# An antibody Fv against a Pseudomonas DUF6957 protein

A tyrosine in one of the target's loops meets both a tryptophan and an isoleucine of the starting antibody. That target is a DUF6957 domain-containing protein from Pseudomonas. Every structure and outcome here is predicted, and none is measured.

Target sequence: MKKSNVTDTELLGDLFYGAAHIVGGSRLADDELISVASDTFKERHFCVVRHWMLLDVLPPPSIEQDIKAQGLETTILFAQLMVFDSQNKHRPGESVLSGYQRDLDGCIFESKDTLYILAGRGARKHVSVPAVAALHEYLLGLVK

Starting Fv: VH: QITLKESGPTLVKPTQTLTLTCTFSGFSDKFSIVDVSWIRQPPGKALEWLASIWPEDIKFYNPSLKSRLTVTKDTSKNQVVLTMTNMDPVDTATYYCARSLVGLFFYWGQGTLVTVSS VL: DIQMTQSPSSLSTSVGDRVTITCRASQDLLKYLAWYQQKPGKAPKLLIYDANKLASGVASRFSGSGSGTDFTFTISSLQPEDVATYFCQQIWDISLTFGQGTKLEIK

The two are predicted to dock like this:
Amino acid sequence: MKKSNVTDTELLGDLFYGAAHIVGGSRLADDELISVASDTFKERHFCVVRHWMLLDVLPPPSIEQDIKAQGLETTILFAQLMVFDSQNKHRPGESVLSGYQRDLDGCIFESKDTLYILAGRGARKHVSVPAVAALHEYLLGLVK
Amino acid sequence: QITLKESGPTLVKPTQTLTLTCTFSGFSDKFSIVDVSWIRQPPGKALEWLASIWPEDIKFYNPSLKSRLTVTKDTSKNQVVLTMTNMDPVDTATYYCARSLVGLFFYWGQGTLVTVSS
Amino acid sequence: DIQMTQSPSSLSTSVGDRVTITCRASQDLLKYLAWYQQKPGKAPKLLIYDANKLASGVASRFSGSGSGTDFTFTISSLQPEDVATYFCQQIWDISLTFGQGTKLEIK
Repeated sequence: MKKSNVTDTELLGDLFYGAAHIVGGSRLADDELISVASDTFKERHFCVVRHWMLLDVLPPPSIEQDIKAQGLETTILFAQLMVFDSQNKHRPGESVLSGYQRDLDGCIFESKDTLYILAGRGARKHVSVPAVAALHEYLLGLVK
Repeated sequence: QITLKESGPTLVKPTQTLTLTCTFSGFSDKFSIVDVSWIRQPPGKALEWLASIWPEDIKFYNPSLKSRLTVTKDTSKNQVVLTMTNMDPVDTATYYCARSLVGLFFYWGQGTLVTVSS
Repeated sequence: DIQMTQSPSSLSTSVGDRVTITCRASQDLLKYLAWYQQKPGKAPKLLIYDANKLASGVASRFSGSGSGTDFTFTISSLQPEDVATYFCQQIWDISLTFGQGTKLEIK
């Protein structure tokens, strides 16, 4: 049987090209962002990213409550362009998916272990669980 | 393509601690949004969820088994490890690891049969 | 824990027949229910999520319906390769639970 997946294509099409809210990030240049972040966050893991999207994952309400009990929200960050990684876990130019949001303050998205400085404009939208799964599989295909 | 493989002992004596390792390919720190879960299936019986580990070491355990279970992740080795203490013959089952997102299981390992007997 | 009860526990029917399996939850799940197929000796495969949405690559003869506490899984025309155990799973609560399964055989 052909493994072609029209449903995954539709999910990815909506994710990349569908309606989304425009969200502002930092207007500072990358070198300024890296410098300020290095002084501010010191030994904490931080990344500077561009071409980013905040994805509000839509879980069942009971599961959402369990996530919030861990101090998290069901929002994740997708960024197409890693500019800088303070611990060199990502190379510049790579795409990234974050863990779940602990906090979002101004242009700083915080997961449990990592701070993401959101450079330039980005977007925010609601996504389904299968849409995130499709995105993850798509991104893994690019790495190969 | 994401793949998962369970490894560990196939025979365990009562009261021993079981340690199982799930090794996966296609994992990347930059794409570590999906969860890894352990599920078991006694012969001829229903699946039973054991534990899940989410990105950044967020953990959930089956409440009825929580005191016996520990799940950990080693991202440098692409491994998730389950330990289950005080094994009993009723724990004889096929143990699966699976990659999931918010409780929905997209990718399963082959499973490994663990027999608990004297 | 949310209890999941399937009916029937086993079913033997002919190629081409319509198959119906039901799943009942001990509390309201809205639409947060999945159906899996497990062929003998294999790991489960996701068929349906959100009660009625087909997973990628799943044949259109499979369908699901229902909400709340009562859910139905249907195979419109049974094929030989559909011999398997089918079970539901609630994804409402993080303490995930599964139905006991329905073993489907060809007469």

Binder residues are marked VH or VL, and numbering runs sequentially along each chain.

## The VH loops

Problem: Is the mutant with VH phenylalanine 31 to serine and VH isoleucine 33 to leucine predicted to bind worse than the baseline, initially the starting Fv?

Solution: Yes, worse, so the baseline stays. In CDR-H1, VH Phe31 lies against target Ser95, Leu97, Leu139, Leu140 and Val143, whereas serine finds no lasting contact. VH Ile33 reaches target Ile76, Leu97, Gly99, Tyr100 and Val132, but leucine keeps only Leu97. Lost hydrophobic packing at either position may be responsible, despite a new salt bridge from VH Arg99 to target Glu137.

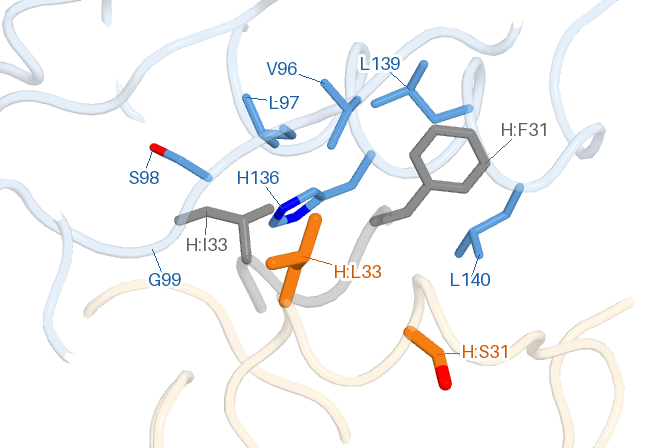
VH phenylalanine 31 to serine and isoleucine 33 to leucine, with old side chains gray, new ones orange, and target residues including Leu97 and Leu139 blue. Throughout, dashed lines are the polar contacts of just the one model drawn; only those that persist from model to model count as bonds in the text.

Problem: Does combining VH lysine 30 to arginine, VH isoleucine 58 to leucine and VL lysine 53 to serine improve predicted binding, or is it a liability?

Solution: Neither; it is about neutral and is not kept. VH Arg30, still positive, retains the salt bridge to target Glu94. VH Leu58 keeps target Gln70 and Leu72 but loses Lys112. Neither residue at VL 53 holds onto the target.

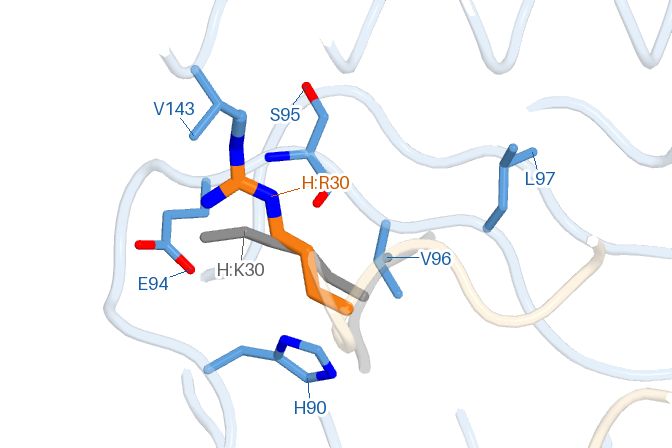
VH lysine 30 to arginine, near target His90, Glu94 and Val143.

Problem: Is modelled binding preserved, improved or reduced following VH arginine 99 to glutamine and VH tyrosine 107 to aspartate?

Solution: Roughly preserved, and the baseline stands. Either residue at VH 99 only grazes target His136. VH Asp107 replaces a hydrogen bond to target Glu137 with a nearby like charge. The contacts do not explain why this costs so little.

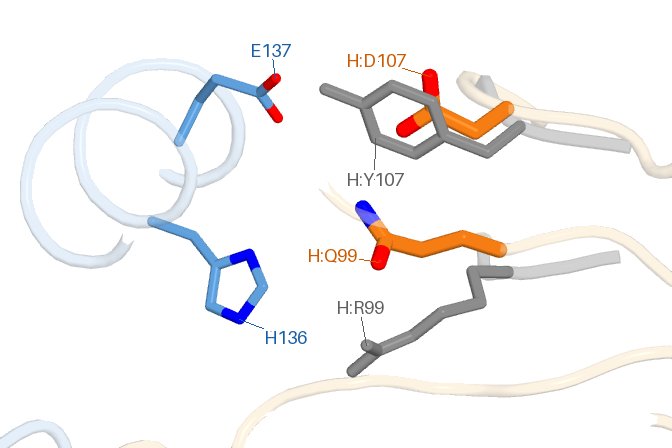
VH arginine 99 to glutamine and tyrosine 107 to aspartate, beside target His136 and Glu137.

## CDR-L1 and CDR-L2

Problem: True or false: VL tyrosine 32 to leucine with VL serine 56 to threonine would outperform the baseline in predicted binding?

Solution: False; it would fall far short, and is dropped. In the baseline, VL Tyr32 rests on target Pro60 and Pro61, a common pairing of aromatic and proline rings, while VL Ser56 hydrogen-bonds to target Asp8. The mutant cannot be placed reliably, so which contact fails is unknown.

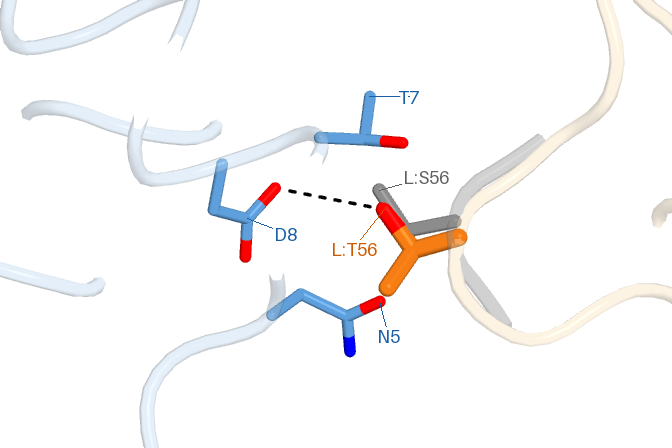
VL serine 56 to threonine, near target Asn5, Thr7 and Asp8.

Problem: How is the computed favourability of binding affected by VH lysine 30 to glycine, VL tyrosine 32 to valine and VL serine 56 to valine?

Solution: It drops sharply, and nothing is kept. The bound arrangement is uncertain. Glycine cannot form the salt bridge to target Glu94, and the valines offer neither a ring for the prolines nor a hydroxyl for Asp8. Any of these losses could matter.

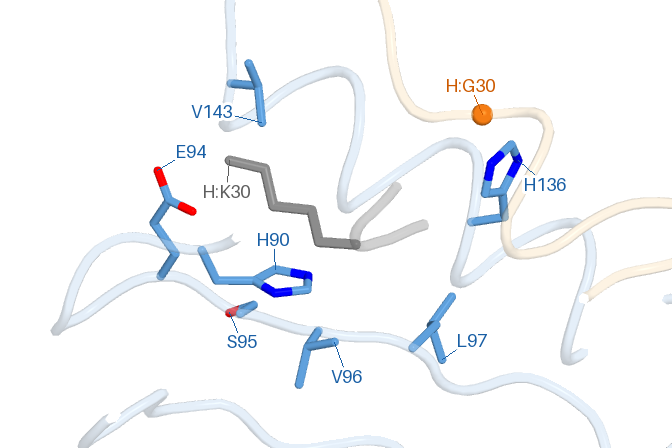
VH lysine 30 to glycine, overlaid on the baseline pose near target His90, Glu94 and Leu97.

## CDR-H2 and neighbouring loops

Problem: What verdict do the predictions give VH aspartate 35 to leucine, VH glutamate 56 to tyrosine and VH tyrosine 107 to phenylalanine?

Solution: Strongly unfavourable; the baseline remains, and no dependable complex emerges. In the baseline, VH Glu56 hydrogen-bonds to target Ser111 and the backbone of Lys112 and Asp113, a fit that bulky tyrosine probably cannot copy. VH Phe107 lacks a hydroxyl for target Glu137, while VH Asp35 has no regular target contact to lose.

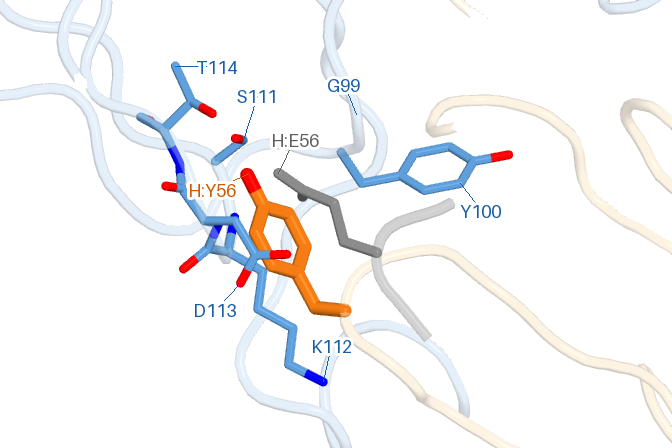
VH glutamate 56 to tyrosine, overlaid on the baseline pose beside target Ser111, Lys112 and Asp113.

Problem: Is the mutant with VH lysine 30 to isoleucine, VH tryptophan 54 to phenylalanine and VL tryptophan 92 to glutamine expected to bind worse than the baseline?

Solution: Yes, and it is discarded. VH Ile30 touches target Leu140 but gives up the Glu94 salt bridge and a backbone bond to Leu97. VL Gln92 hydrogen-bonds to target Ser62 but loses tryptophan's packing on Pro61 and Ser62. VH Phe54 still meets target Ile67 and Tyr100, so the other two mutations seem likelier causes.

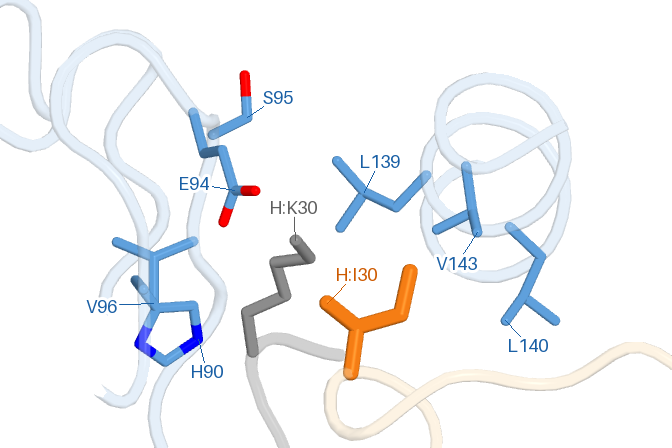
VH lysine 30 to isoleucine, near target Glu94 and Leu140.

Problem: Does VH glycine 26 to isoleucine with VH glutamate 56 to arginine improve predicted binding, or is it a liability?

Solution: It is a severe liability and is left behind, with no trustworthy pose. VH Gly26 only brushes target Leu140, though replacing glycine can strain a loop. Arginine might seem suited to target Asp113, but its side chain cannot accept hydrogen bonds as glutamate's does.

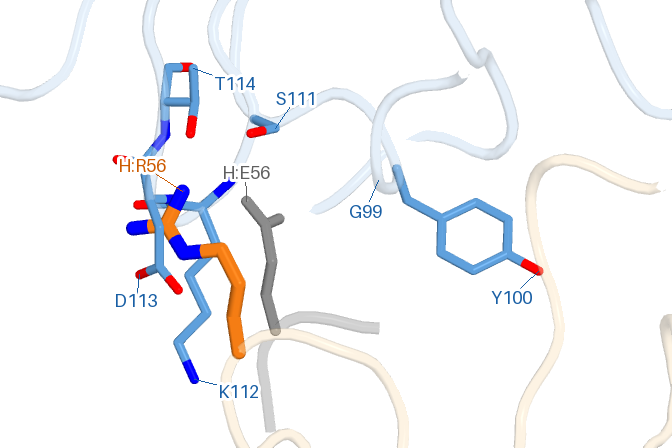
VH glutamate 56 to arginine, overlaid on the baseline pose near target Ser111, Lys112 and Asp113.

Problem: Is expected binding preserved, improved or reduced following VH aspartate 29 to serine, VH phenylalanine 31 to serine and VH glutamate 56 to aspartate?

Solution: Greatly reduced, so the baseline holds. The mutant's placement is unresolved. VH Asp29 has no settled target partner in the baseline, but VH Ser31 again removes a hydrophobic ring, and VH Asp56 may be too short to reach target Ser111.

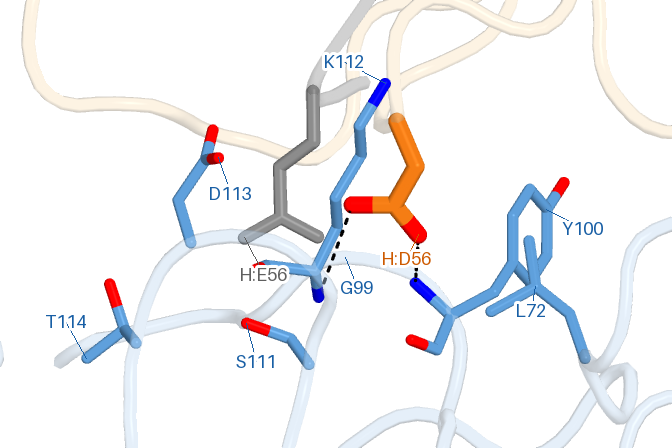
VH glutamate 56 to aspartate, with target Ser111, Lys112 and Asp113.

## Around CDR-H3 and CDR-L3

Problem: True or false: VH aspartate 57 to asparagine with VH leucine 101 to phenylalanine would beat the baseline in modelled binding?

Solution: False; the two would roughly tie, and the baseline stays. VH Phe101 keeps target Val129 and Val132 and adds Val57, suggesting that this hydrophobic patch has room for a ring. VH 57 only skims target Lys112 either way.

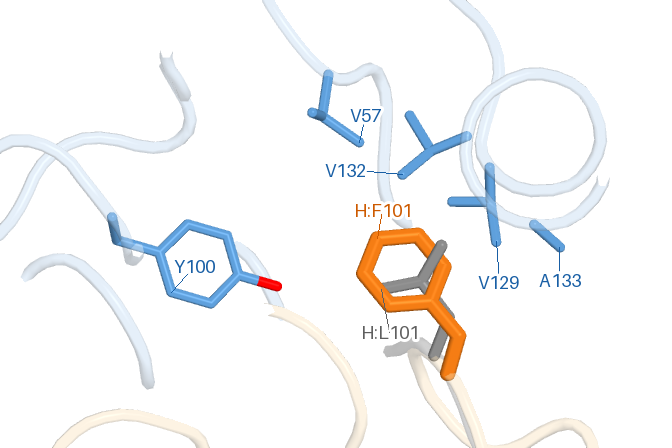
VH leucine 101 to phenylalanine, among target Val57, Val129 and Val132.

Problem: How does the computed favourability of binding respond to VH lysine 30 to arginine, VH phenylalanine 31 to threonine and VL isoleucine 91 to tyrosine?

Solution: It goes up, and this mutant becomes the baseline. VL Tyr91 settles against target Pro60, which isoleucine scarcely reaches. VH Ser28 gains target Val143, and VH Arg99 forms a salt bridge with target Glu137. Yet VH Arg30 and Thr31 give up nearly all their predecessors' contacts, so the phenylalanine is dispensable in this setting. No single mutation can take the credit.

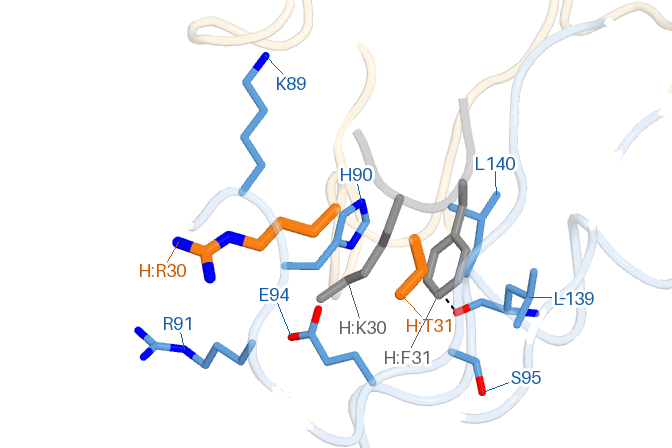
VH lysine 30 to arginine and phenylalanine 31 to threonine, near target His90, Glu94 and Leu140.

Problem: What verdict would you give VH proline 55 to arginine, VH leucine 104 to aspartate and VL tryptophan 92 to leucine?

Solution: Unfavourable; predicted binding falls steeply, and the mutant is rejected. With no credible pose, explanations are tentative. VH Pro55 and Leu104 lightly touch target Gly99 and Val129 respectively, and charges may fit poorly there. VL Leu92 also lacks the ring that covers target Pro61 and Ser62.

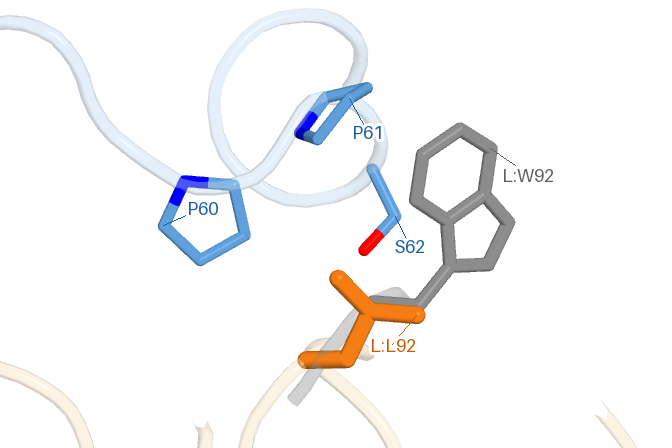
VL tryptophan 92 to leucine, beside target Pro60, Pro61 and Ser62.

Problem: Is the mutant with VH glutamate 56 to aspartate and VH leucine 101 to methionine predicted to bind worse than the baseline?

Solution: Yes, far worse, and it is not kept. VH Asp56 retains target Lys112 but loses the hydrogen bonds to Ser111 and the loop backbone. VH Met101 stays on target Val129 and Val132, trading Ala133 for Val57 and Tyr100. The shortened acid is the likelier cause, suggesting that charge alone is not enough.

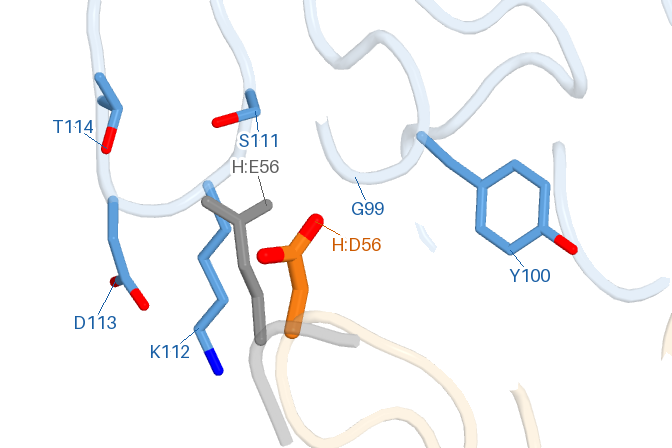
VH glutamate 56 to aspartate, beside target Ser111 through Thr114.

Problem: Does VH leucine 101 to valine with VL isoleucine 94 to leucine improve modelled binding, or is it a liability?

Solution: It improves it, and both mutations carry forward. VH Val101 keeps target Val129, Val132 and Ala133, and VL Leu94 keeps target Ile63 and Asp66, so these contacts do not explain the gain. A subtle shift may help: VL Leu54 and Ala55 now engage target Asn5, and VL Asp93 no longer sits close to the like-charged target Asp66.

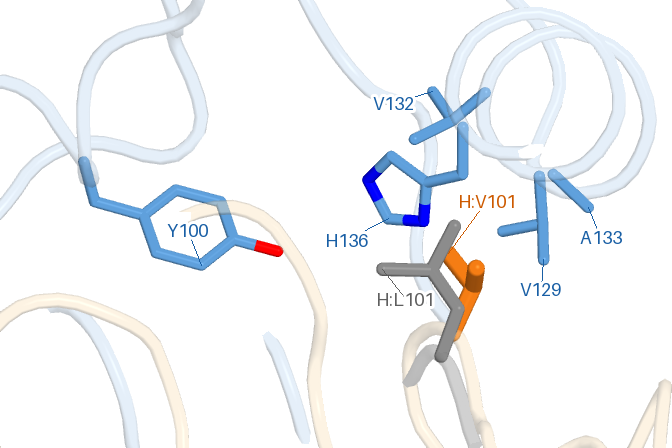
VH leucine 101 to valine, against target Val129, Val132 and Ala133.

Problem: Is predicted binding preserved, improved or reduced following VH proline 55 to histidine, VH valine 102 to leucine and VL leucine 33 to valine?

Solution: Improved, and all three join the baseline. VH His55 lies against target Ser98 and Gly99 and hydrogen-bonds to the Ser98 backbone, which proline's side chain cannot do. The longer VH Leu102 exchanges target Ile63 for Val57 while keeping Pro59 and Val129. VL 33 makes no persistent target contact either way. The individual contributions remain unknown.

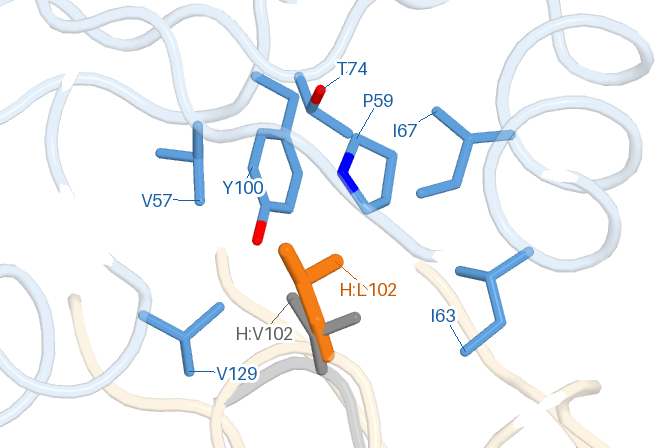
VH valine 102 to leucine, near target Val57, Pro59, Ile63 and Val129.

## The whole interface

This last mutant is the best overall and is predicted to bind far better than the starting Fv.

Final Fv: VH: QITLKESGPTLVKPTQTLTLTCTFSGFSDRTSIVDVSWIRQPPGKALEWLASIWHEDIKFYNPSLKSRLTVTKDTSKNQVVLTMTNMDPVDTATYYCARSVLGLFFYWGQGTLVTVSS VL: DIQMTQSPSSLSTSVGDRVTITCRASQDLLKYVAWYQQKPGKAPKLLIYDANKLASGVASRFSGSGSGTDFTFTISSLQPEDVATYFCQQYWDLSLTFGQGTKLEIK

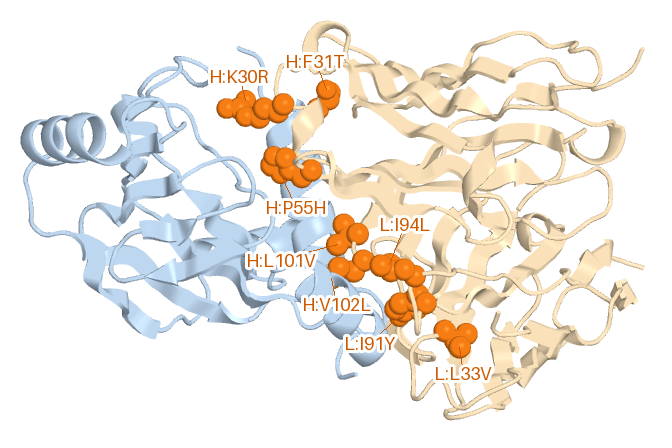
The final complex, with the target pale blue, the binder pale orange and side chains that differ from the start as orange spheres.

The predictions favour glutamate at VH 56, long enough to hydrogen-bond with the target's Ser111 to Asp113 loop. Nearby, they favour a design with VH His55 at the target Ser98 backbone and aromatic VH Trp54 on target Ile67 and Tyr100.

They also favour hydrophobic side chains around target Val129, supplied by VH Val101, Leu102, Leu104 and Phe106, and aromatic rings at VL 32, 91 and 92 over target Pro60 and Pro61. VL Ser56 offers a small hydroxyl to target Asp8, while VH 30 and 31 accept some change.

Since every mutant carries several mutations, the warnings are inferences. The predictions argue against shortening, enlarging or reversing the charge of VH Glu56, removing the rings at VL 32 or 92, and adding charge at VH 55 or 104.